The most distinctive feature of this site is an exposed tryptophan, set in a loop where a binder's helix can reach it. Around it the surface is a patchwork of acidic and basic side chains, with a few greasy patches between them. The target is a bacterial phosphohydrolase, and the binder is a 69-residue minibinder.

Target sequence: MESWILTSTGRKFCPFSPDMDAVAIEDIAHSLSMQCRYNGHCRVFYSVAEHSVRVSRILPDEYALWGLLHDAAEAYLSDMPRPVKYQLTAFLEYEDALLKQLAAHFGLSWPMPDAVKEADDILLVTELRDIMPPSPRLKEFGVEPLEERIVETLLPQEAKALFLERFGELAG
Starting binder sequence: SAQEAADDARQRALLQRFGRLALNPDSTPQDFADLRRDVLEALDDAGGSHDIGENSLRQIKDHKPGRPY

The two are predicted to dock like this:
Amino acid sequence: MESWILTSTGRKFCPFSPDMDAVAIEDIAHSLSMQCRYNGHCRVFYSVAEHSVRVSRILPDEYALWGLLHDAAEAYLSDMPRPVKYQLTAFLEYEDALLKQLAAHFGLSWPMPDAVKEADDILLVTELRDIMPPSPRLKEFGVEPLEERIVETLLPQEAKALFLERFGELAG
Amino acid sequence: SAQEAADDARQRALLQRFGRLALNPDSTPQDFADLRRDVLEALDDAGGSHDIGENSLRQIKDHKPGRPY
């Protein structure tokens, strides 16, 4: 029996035998806009798509598309929190393999640049300050948040539209 | 190839070692520093072209206490 996902545009995507012809940016934007970060424990809805746009915006132009797409594999494998994911080595292997295929498909360099991981950490501490419950452990992380606060977050349709607009700016 | 399989096995073992360190309450900063060294060595030896766990290895080598996600 073949394992596959029906995507939002009606495509058949097989996560354990991916075919890049079945990958559409519309499906990625849709899926990421419908997924709330932090396993839904943030105080308000905050999508992976909105996060991805924000990461792309703090990066230099040469890394911005990587920033936008750094979580693209989550469109097919879900946003799994690190404490869970790092106990599941098979998941990590498939996620990394899928991300590498997606990177090649969209013309991104491999491996992911360190600047993208650094930007992701900056957004993490910014998001923890502005949309998560307070935690004394944040002081231990040692990364400074952005000065700009996240005041309002986007609804899924708004985040999807913004993600697609950003993709058009960076890929065009 | 046999080299690609050996590289994969080495990288998988490093991912598993991190998982054990992360769950063990007696893990020390030195345990993670040793892991970082071994991950950097494994990534250098493999050259990056056939790494099935490379992105995850690059993340765990810089593990910082207090990161919730």

That tryptophan is the target's W110. In the starting model the binder's helix 3 lies against it, with E54 hydrogen-bonded to it and N55 packed on it. Helix 1 runs along the target's Y86, Q87, T89 and E93. The binder's C-terminal tail, from K64 to Y69, crosses the target's R82, D121, L124 and F141.

Both the structures and the outcomes here are computed, not measured: each verdict on binding reflects how a structure prediction model scored the interface. Each trial changes the working design, meaning the best one so far, and a trial's swaps are kept only if the prediction improves.

Trial 1 works on the tail. Relative to the working design, P65->H/R67->I is predicted to make the interaction with the target weaker, so neither swap is kept. R67 had packed on the target's R82, L124 and F141 and formed a salt bridge with D121, while P65 only grazed E140 and F141. Neither new side chain settles into a clear position. The likely cost is charge, since isoleucine can't pair with an aspartate.

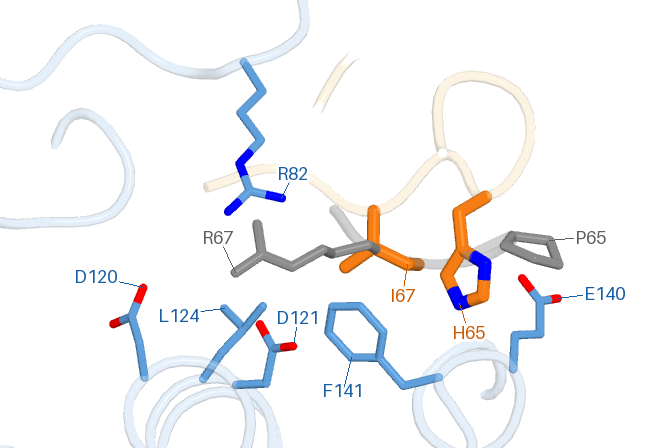
Close-up of P65->H/R67->I, with the old side chains in gray, the new ones in orange and the target's residues, including R82, D121 and F141, in blue. Throughout, dashed lines are the polar contacts of just the one model drawn; the text counts only contacts that most of the models share.

Trial 2 sets F18->M/G48->P/K64->R against the working design, and the computed verdict is worse. The working design stands. F18, on helix 1, had packed on the target's Y86, and K64, in the tail, on F141; G48, in the loop before helix 3, had no steady contact. The model doesn't place the replacements reliably. Methionine lacks phenylalanine's aromatic ring, which may matter beside a tyrosine, but three swaps moved together.

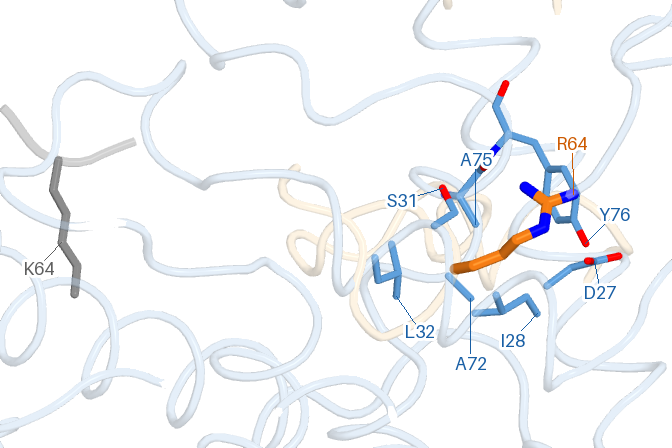
Close-up of K64->R, laid onto the earlier design's pose, with target residues including D27, L32 and Y76.

Trial 3 tries G19->A/N55->L/Y69->W, a set predicted to make the binder bind the target worse, and it is dropped. Before the change, G19's backbone on helix 1 hydrogen-bonded to the target's Q87, N55 packed on W110, and Y69, at the very end of the tail, packed on Y38. None of the new contacts can be read with confidence. One plausible problem is fit, as tryptophan is bulkier than tyrosine.

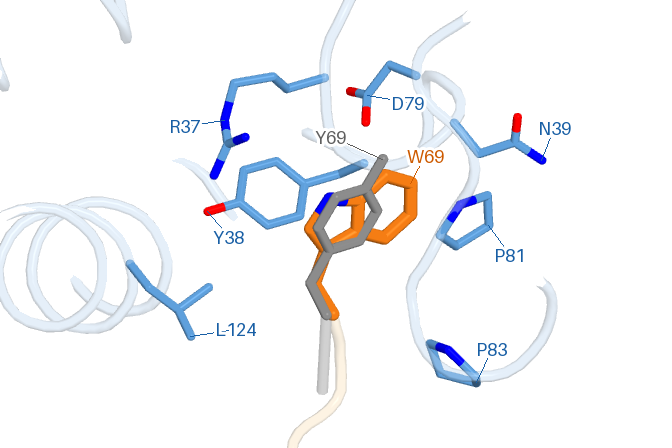
Close-up of Y69->W, with target residues including Y38, P81 and L124.

Trial 4 spans both helices. In the Q16->T/L23->Y/D62->W variant, the interaction with the target is weakened, according to the model, and the working design is unchanged. On helix 1, Q16 had only brushed the target's T89, while L23 packed on Q87. On helix 3, D62 held a salt bridge with K117. The new side chains have no dependable pose, but tryptophan has no charge to offer that lysine, which probably hurts.

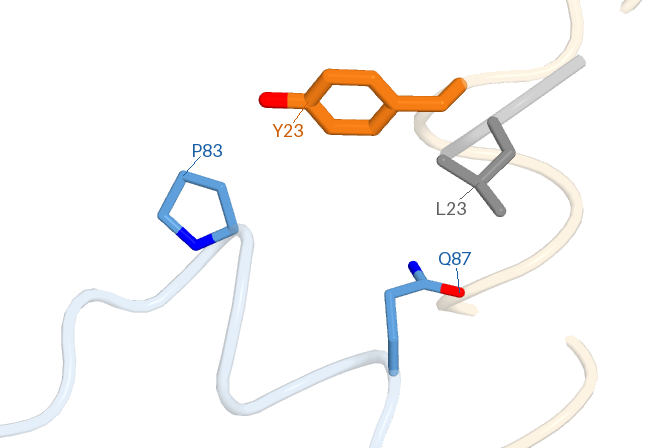
Close-up of L23->Y, laid onto the earlier design's pose, with the target's P83 and Q87.

Trial 5 turns two arginines acidic. Variant R58->D/R67->E is annotated as affinity-lowering, a computed label, and goes no further. R58, on helix 3, had packed on the target's P111, and R67 had its salt bridge with D121. The new contacts are unresolved, yet a glutamate at 67 would plausibly repel the aspartate that the arginine had paired with.

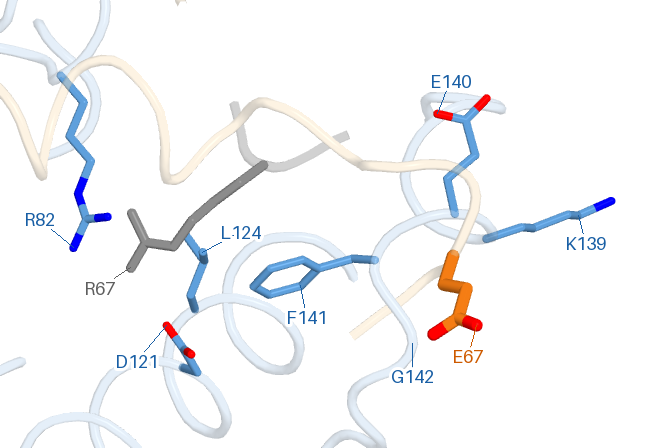
Close-up of R67->E, laid onto the earlier design's pose, with target residues including R82, D121 and F141.

Trial 6 changes two loop glycines. When G48->T/G66->D is modeled, the complex with the target is predicted to be destabilized, so both glycines stay. G48 had no steady contact, and G66, in the tail, merely skimmed the target's R137 and E140. With so little touching beforehand and no clear pose afterward, the contacts don't explain this result.

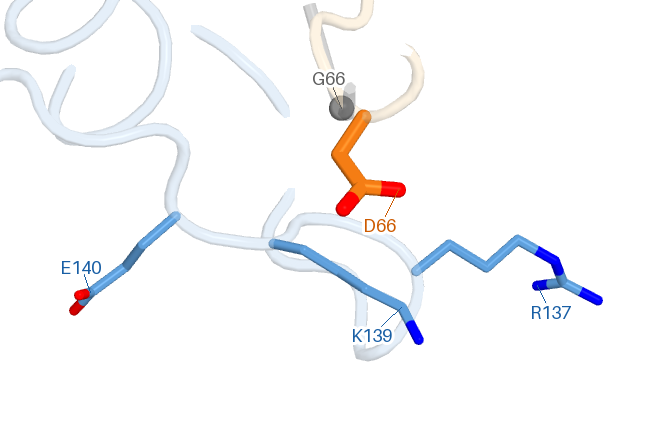
Close-up of G66->D, with the target's R137, K139 and E140.

Trial 7 returns to the same tail glycine with a longer acid. Relative to the working design, S49->W/G66->E is predicted to make the interaction with the target weaker, and it isn't adopted. S49, in the loop leading to helix 3, had no steady contact, and G66 had only its light touch on the target's R137 and E140. Again the new side chains are poorly defined, and the contacts can't say which swap is responsible.

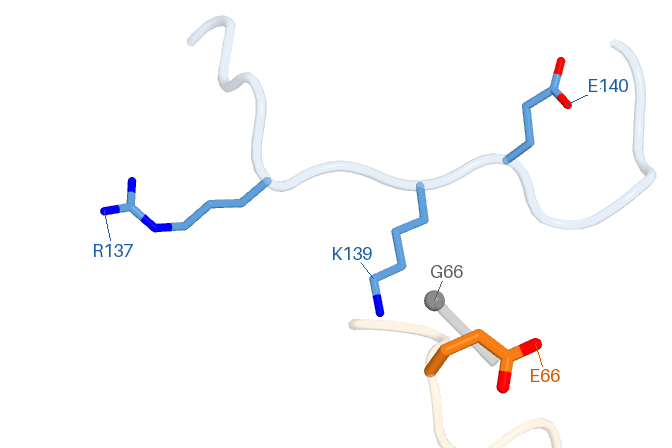
Close-up of G66->E, with the target's R137, K139 and E140.

Trial 8 sets L23->K/Q59->E against the working design, and the computed verdict is better. Both swaps are carried forward. K23, on helix 1, still packs on the target's Q87, as the leucine did. On helix 3, Q59 had hydrogen-bonded to R82 and Y86; E59 instead forms salt bridges with R82 and K117. An acid between two basic residues is a reasonable source of the gain, although the lysine's share is unknown.

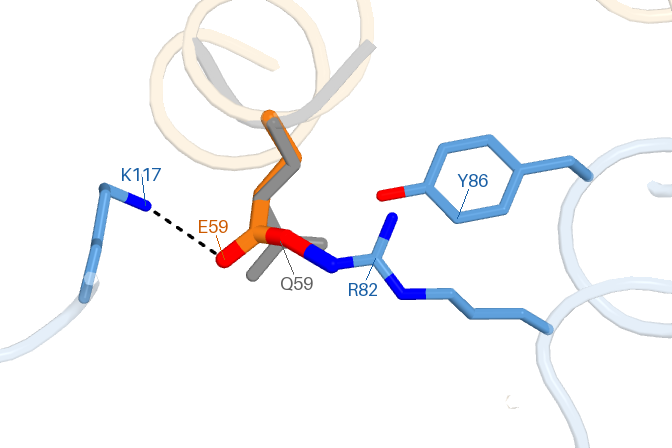
Close-up of Q59->E, with the target's R82, Y86 and K117.

Trial 9 starts from that updated design. The trio R12->G/L15->E/Y69->N is predicted to make the binder bind the target far worse, and it is rejected. On helix 1, R12 had paired with the target's E93 and L15 had packed on T89. Y69 now packed on Y38, L128 and M132. No replacement has a trustworthy position. Glycine has no side chain with which to answer E93, a probable part of the loss.

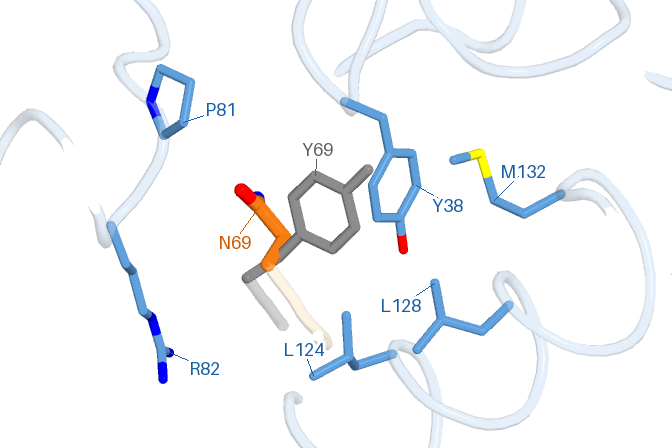
Close-up of Y69->N, with target residues including Y38, L128 and M132.

Trial 10 stays on helix 3. In the E54->Q/I60->T variant, the interaction with the target is strongly weakened, by the model's estimate, and the working design holds. E54 had hydrogen-bonded to the target's W110, and I60 had packed on Y86. The new contacts are unclear. Threonine is smaller and more polar than isoleucine, so it may cover the tyrosine less well.

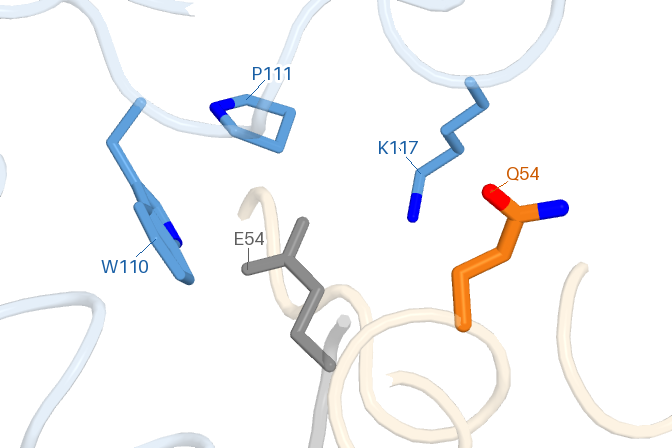
Close-up of E54->Q, laid onto the earlier design's pose, with the target's W110, P111 and K117.

Trial 11 combines both helices and the tail. Variant R12->D/N55->M/K64->R is annotated as strongly affinity-lowering, again a prediction, and is set aside. R12 had its salt bridge with the target's E93, N55 touched W110 and hydrogen-bonded to K117, and K64 packed on F141. The new side chains can't be placed firmly. An aspartate at 12 would likely repel E93, though the other swaps may contribute.

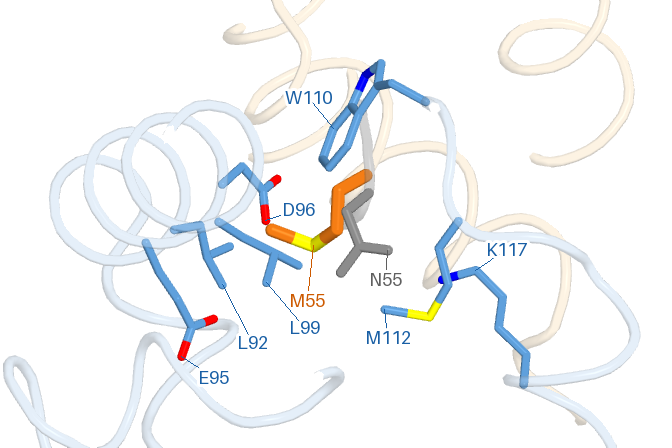
Close-up of N55->M, laid onto the earlier design's pose, with target residues including D96, W110 and K117.

Trial 12 puts the original leucine back at 23 and changes its neighbor. When G19->A/K23->L is modeled, the complex with the target is predicted to be greatly destabilized, so G19 and K23 remain. G19's backbone had hydrogen-bonded to the target's Q87, the same residue K23 packed on. The model gives no clear replacement for either contact. Adding a side chain at 19 may crowd this close approach.

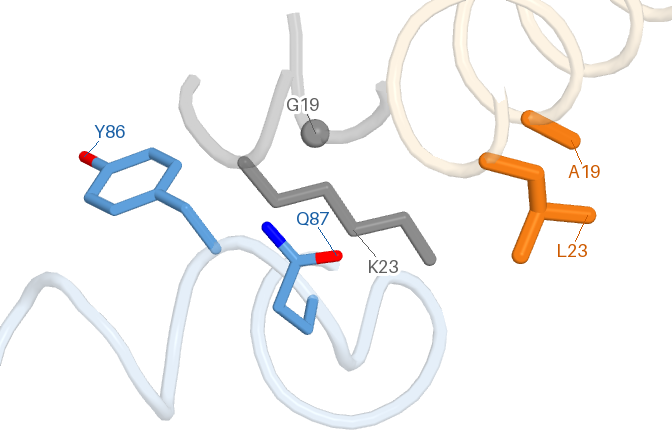
Close-up of G19->A/K23->L, laid onto the earlier design's pose, with the target's Y86 and Q87.

Trial 13 touches helix 1, helix 3 and the tail. Relative to the working design, L15->I/E59->R/R67->A is predicted to make the interaction with the target much weaker, and nothing is kept. L15 had packed on the target's T89, E59 had bridged R82 and K117, and R67 had paired with D121. The new poses are uncertain. Alanine at 67 gives up the charge facing D121, one likely loss among three changes.

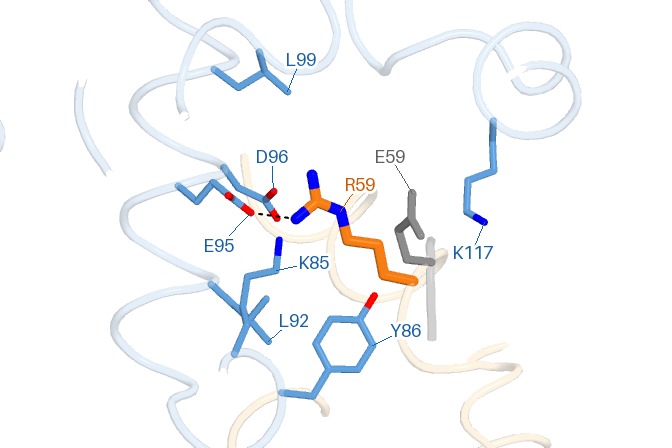
Close-up of E59->R, with target residues including Y86, D96 and K117.

Trial 14 sets R58->K/R67->L/Y69->N against the working design, and the computed verdict is far worse. The design stays put. R58 had packed on the target's P111, R67 had held D121 while packing on R82, L124 and F141, and Y69 had covered Y38, L128 and M132. None of the new side chains is well placed. Leucine is greasy enough for part of that surface, but it can't supply the missing charge.

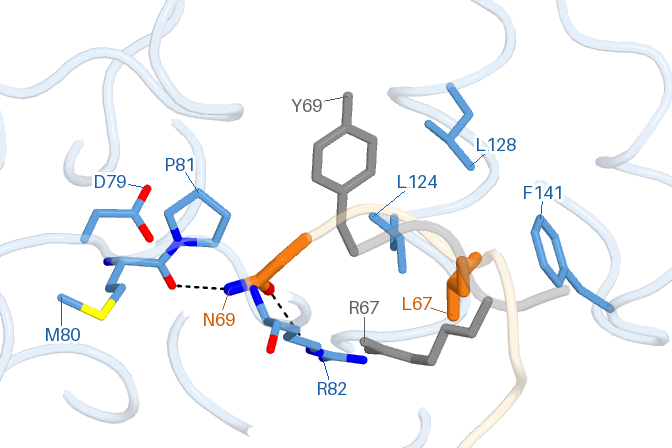
Close-up of R67->L/Y69->N, with target residues including R82, L124 and F141.

Trial 15 makes two mild changes in the tail. The pair K64->Q/Y69->F is predicted to make the binder bind the target worse, and it is passed over. Here the new contacts are visible: Q64 still packs on the target's F141, F69 still packs on Y38, L128 and M132, and P68 even gains L138. The contacts therefore don't account for the loss.

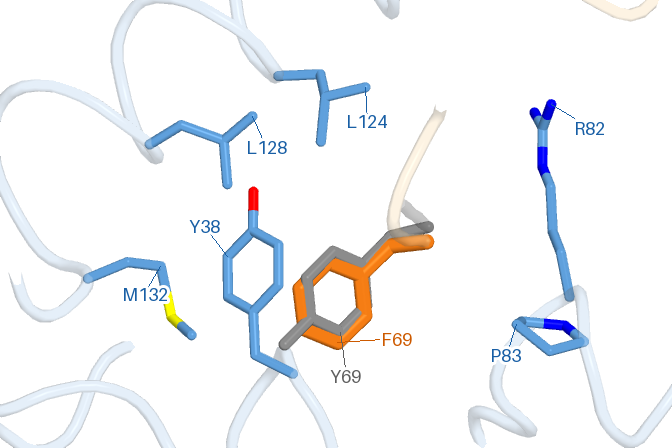
Close-up of Y69->F, with target residues including Y38, L128 and M132.

Trial 16 pairs helix 3 with the tail's end. In the E54->I/Y69->M variant, the interaction with the target is strongly weakened, the model suggests, and the working design is retained. E54 had hydrogen-bonded to the target's W110, and Y69 had packed on Y38, L128 and M132. Neither new side chain has a reliable pose. Methionine gives up the aromatic ring at 69, which may be part of the cost.

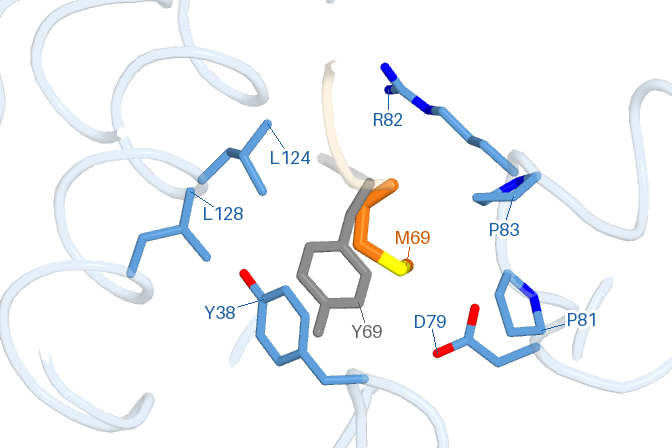
Close-up of Y69->M, with target residues including Y38, L124 and L128.

Trial 17 returns to positions 59 and 66. Variant S56->V/E59->K/G66->E is annotated as strongly affinity-enhancing, as a prediction, and all three swaps are carried forward. There are losses: S56's hydrogen bonds to the target's D96, E59's salt bridges with R82 and K117, E54's bond to W110, and I60's packing on Y86. V56 has no steady contact, but K59 packs on Y86 and L92, and E66 packs on K139. Elsewhere, R58 now pairs with D96 and D51 with K100, while L15 reaches L92. The new charge pairs plausibly outweigh the losses, but no single swap can claim the gain.

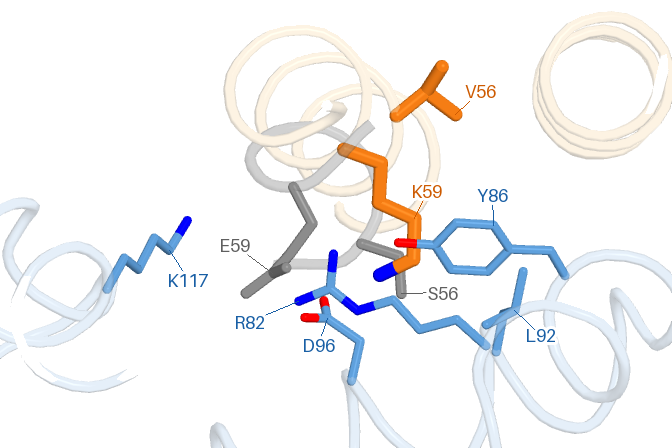
Close-up of S56->V/E59->K, with target residues including R82, Y86, L92 and D96.

Trial 18 goes back to helix 1. When Q16->T/G19->H is modeled, the complex with the target is predicted to be greatly destabilized, so the design from trial 17 stands. Q16 had packed on the target's T89, and G19's backbone had hydrogen-bonded to Q87. The new side chains lack a clear position. Histidine is far bulkier than glycine, so crowding is again a fair guess.

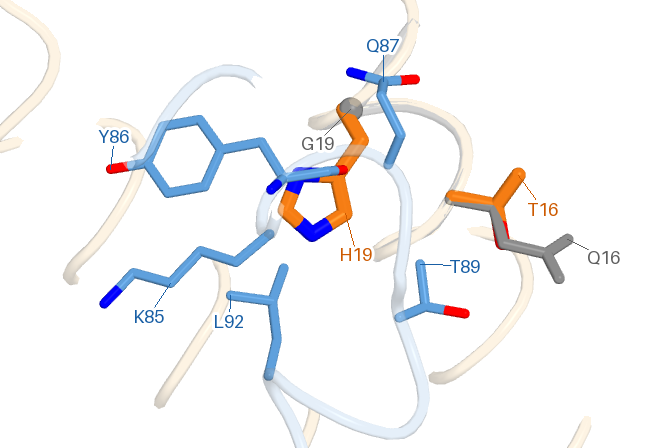
Close-up of Q16->T/G19->H, laid onto the earlier design's pose, with target residues including Y86, Q87 and T89.

The overall best is therefore the design from trial 17, predicted to bind far better than the start. It differs by four swaps: L23->K, S56->V, Q59->K and G66->E.

Final binder sequence: SAQEAADDARQRALLQRFGRLAKNPDSTPQDFADLRRDVLEALDDAGGSHDIGENVLRKIKDHKPERPY

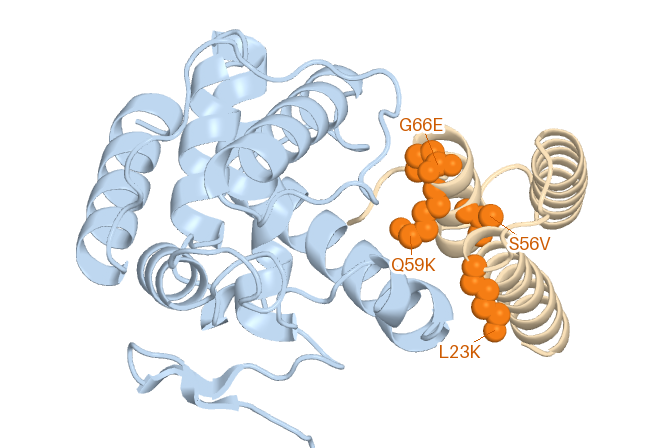
The whole final complex, with the target in pale blue, the binder in pale orange and the side chains that differ from the start as orange spheres.

What does this target want from a binder? Above all, the predictions favor charges that answer its own. In the final model, the binder's R12 pairs with the target's E93, R58 with D96, K61 with D114, and R67 with D120 and D121, while D51 meets K100 and D62 meets K117. Position 67 gives the most consistent lesson: isoleucine, glutamate, alanine and leucine all appear in losing sets, so arginine looks worth keeping. Glycine and aspartate at 12 fare no better, though always in company.

The tail's end favors tyrosine, packed on the target's Y38, L128 and M132. Tryptophan, asparagine, phenylalanine and methionine all sit in losing sets, and even phenylalanine, which keeps the packing, doesn't rescue its pair. On helix 1, position 19 seems to need glycine, since alanine and histidine both accompany losses, while L15 and F18 supply greasy contact with T89, L92 and Y86.

Position 59 resists a simple charge rule. Glutamate improves on glutamine, and lysine arrives with the largest gain, yet arginine falls in a losing set. Position 66 depends on its surroundings too, as glutamate appears in both a losing set and the winning one. The safest reading is to protect the arginine and tyrosine of the tail, keep helix 1 slim at 19, avoid placing like charges against the target's acids, and judge swaps at 59 and 66 together with their neighbors.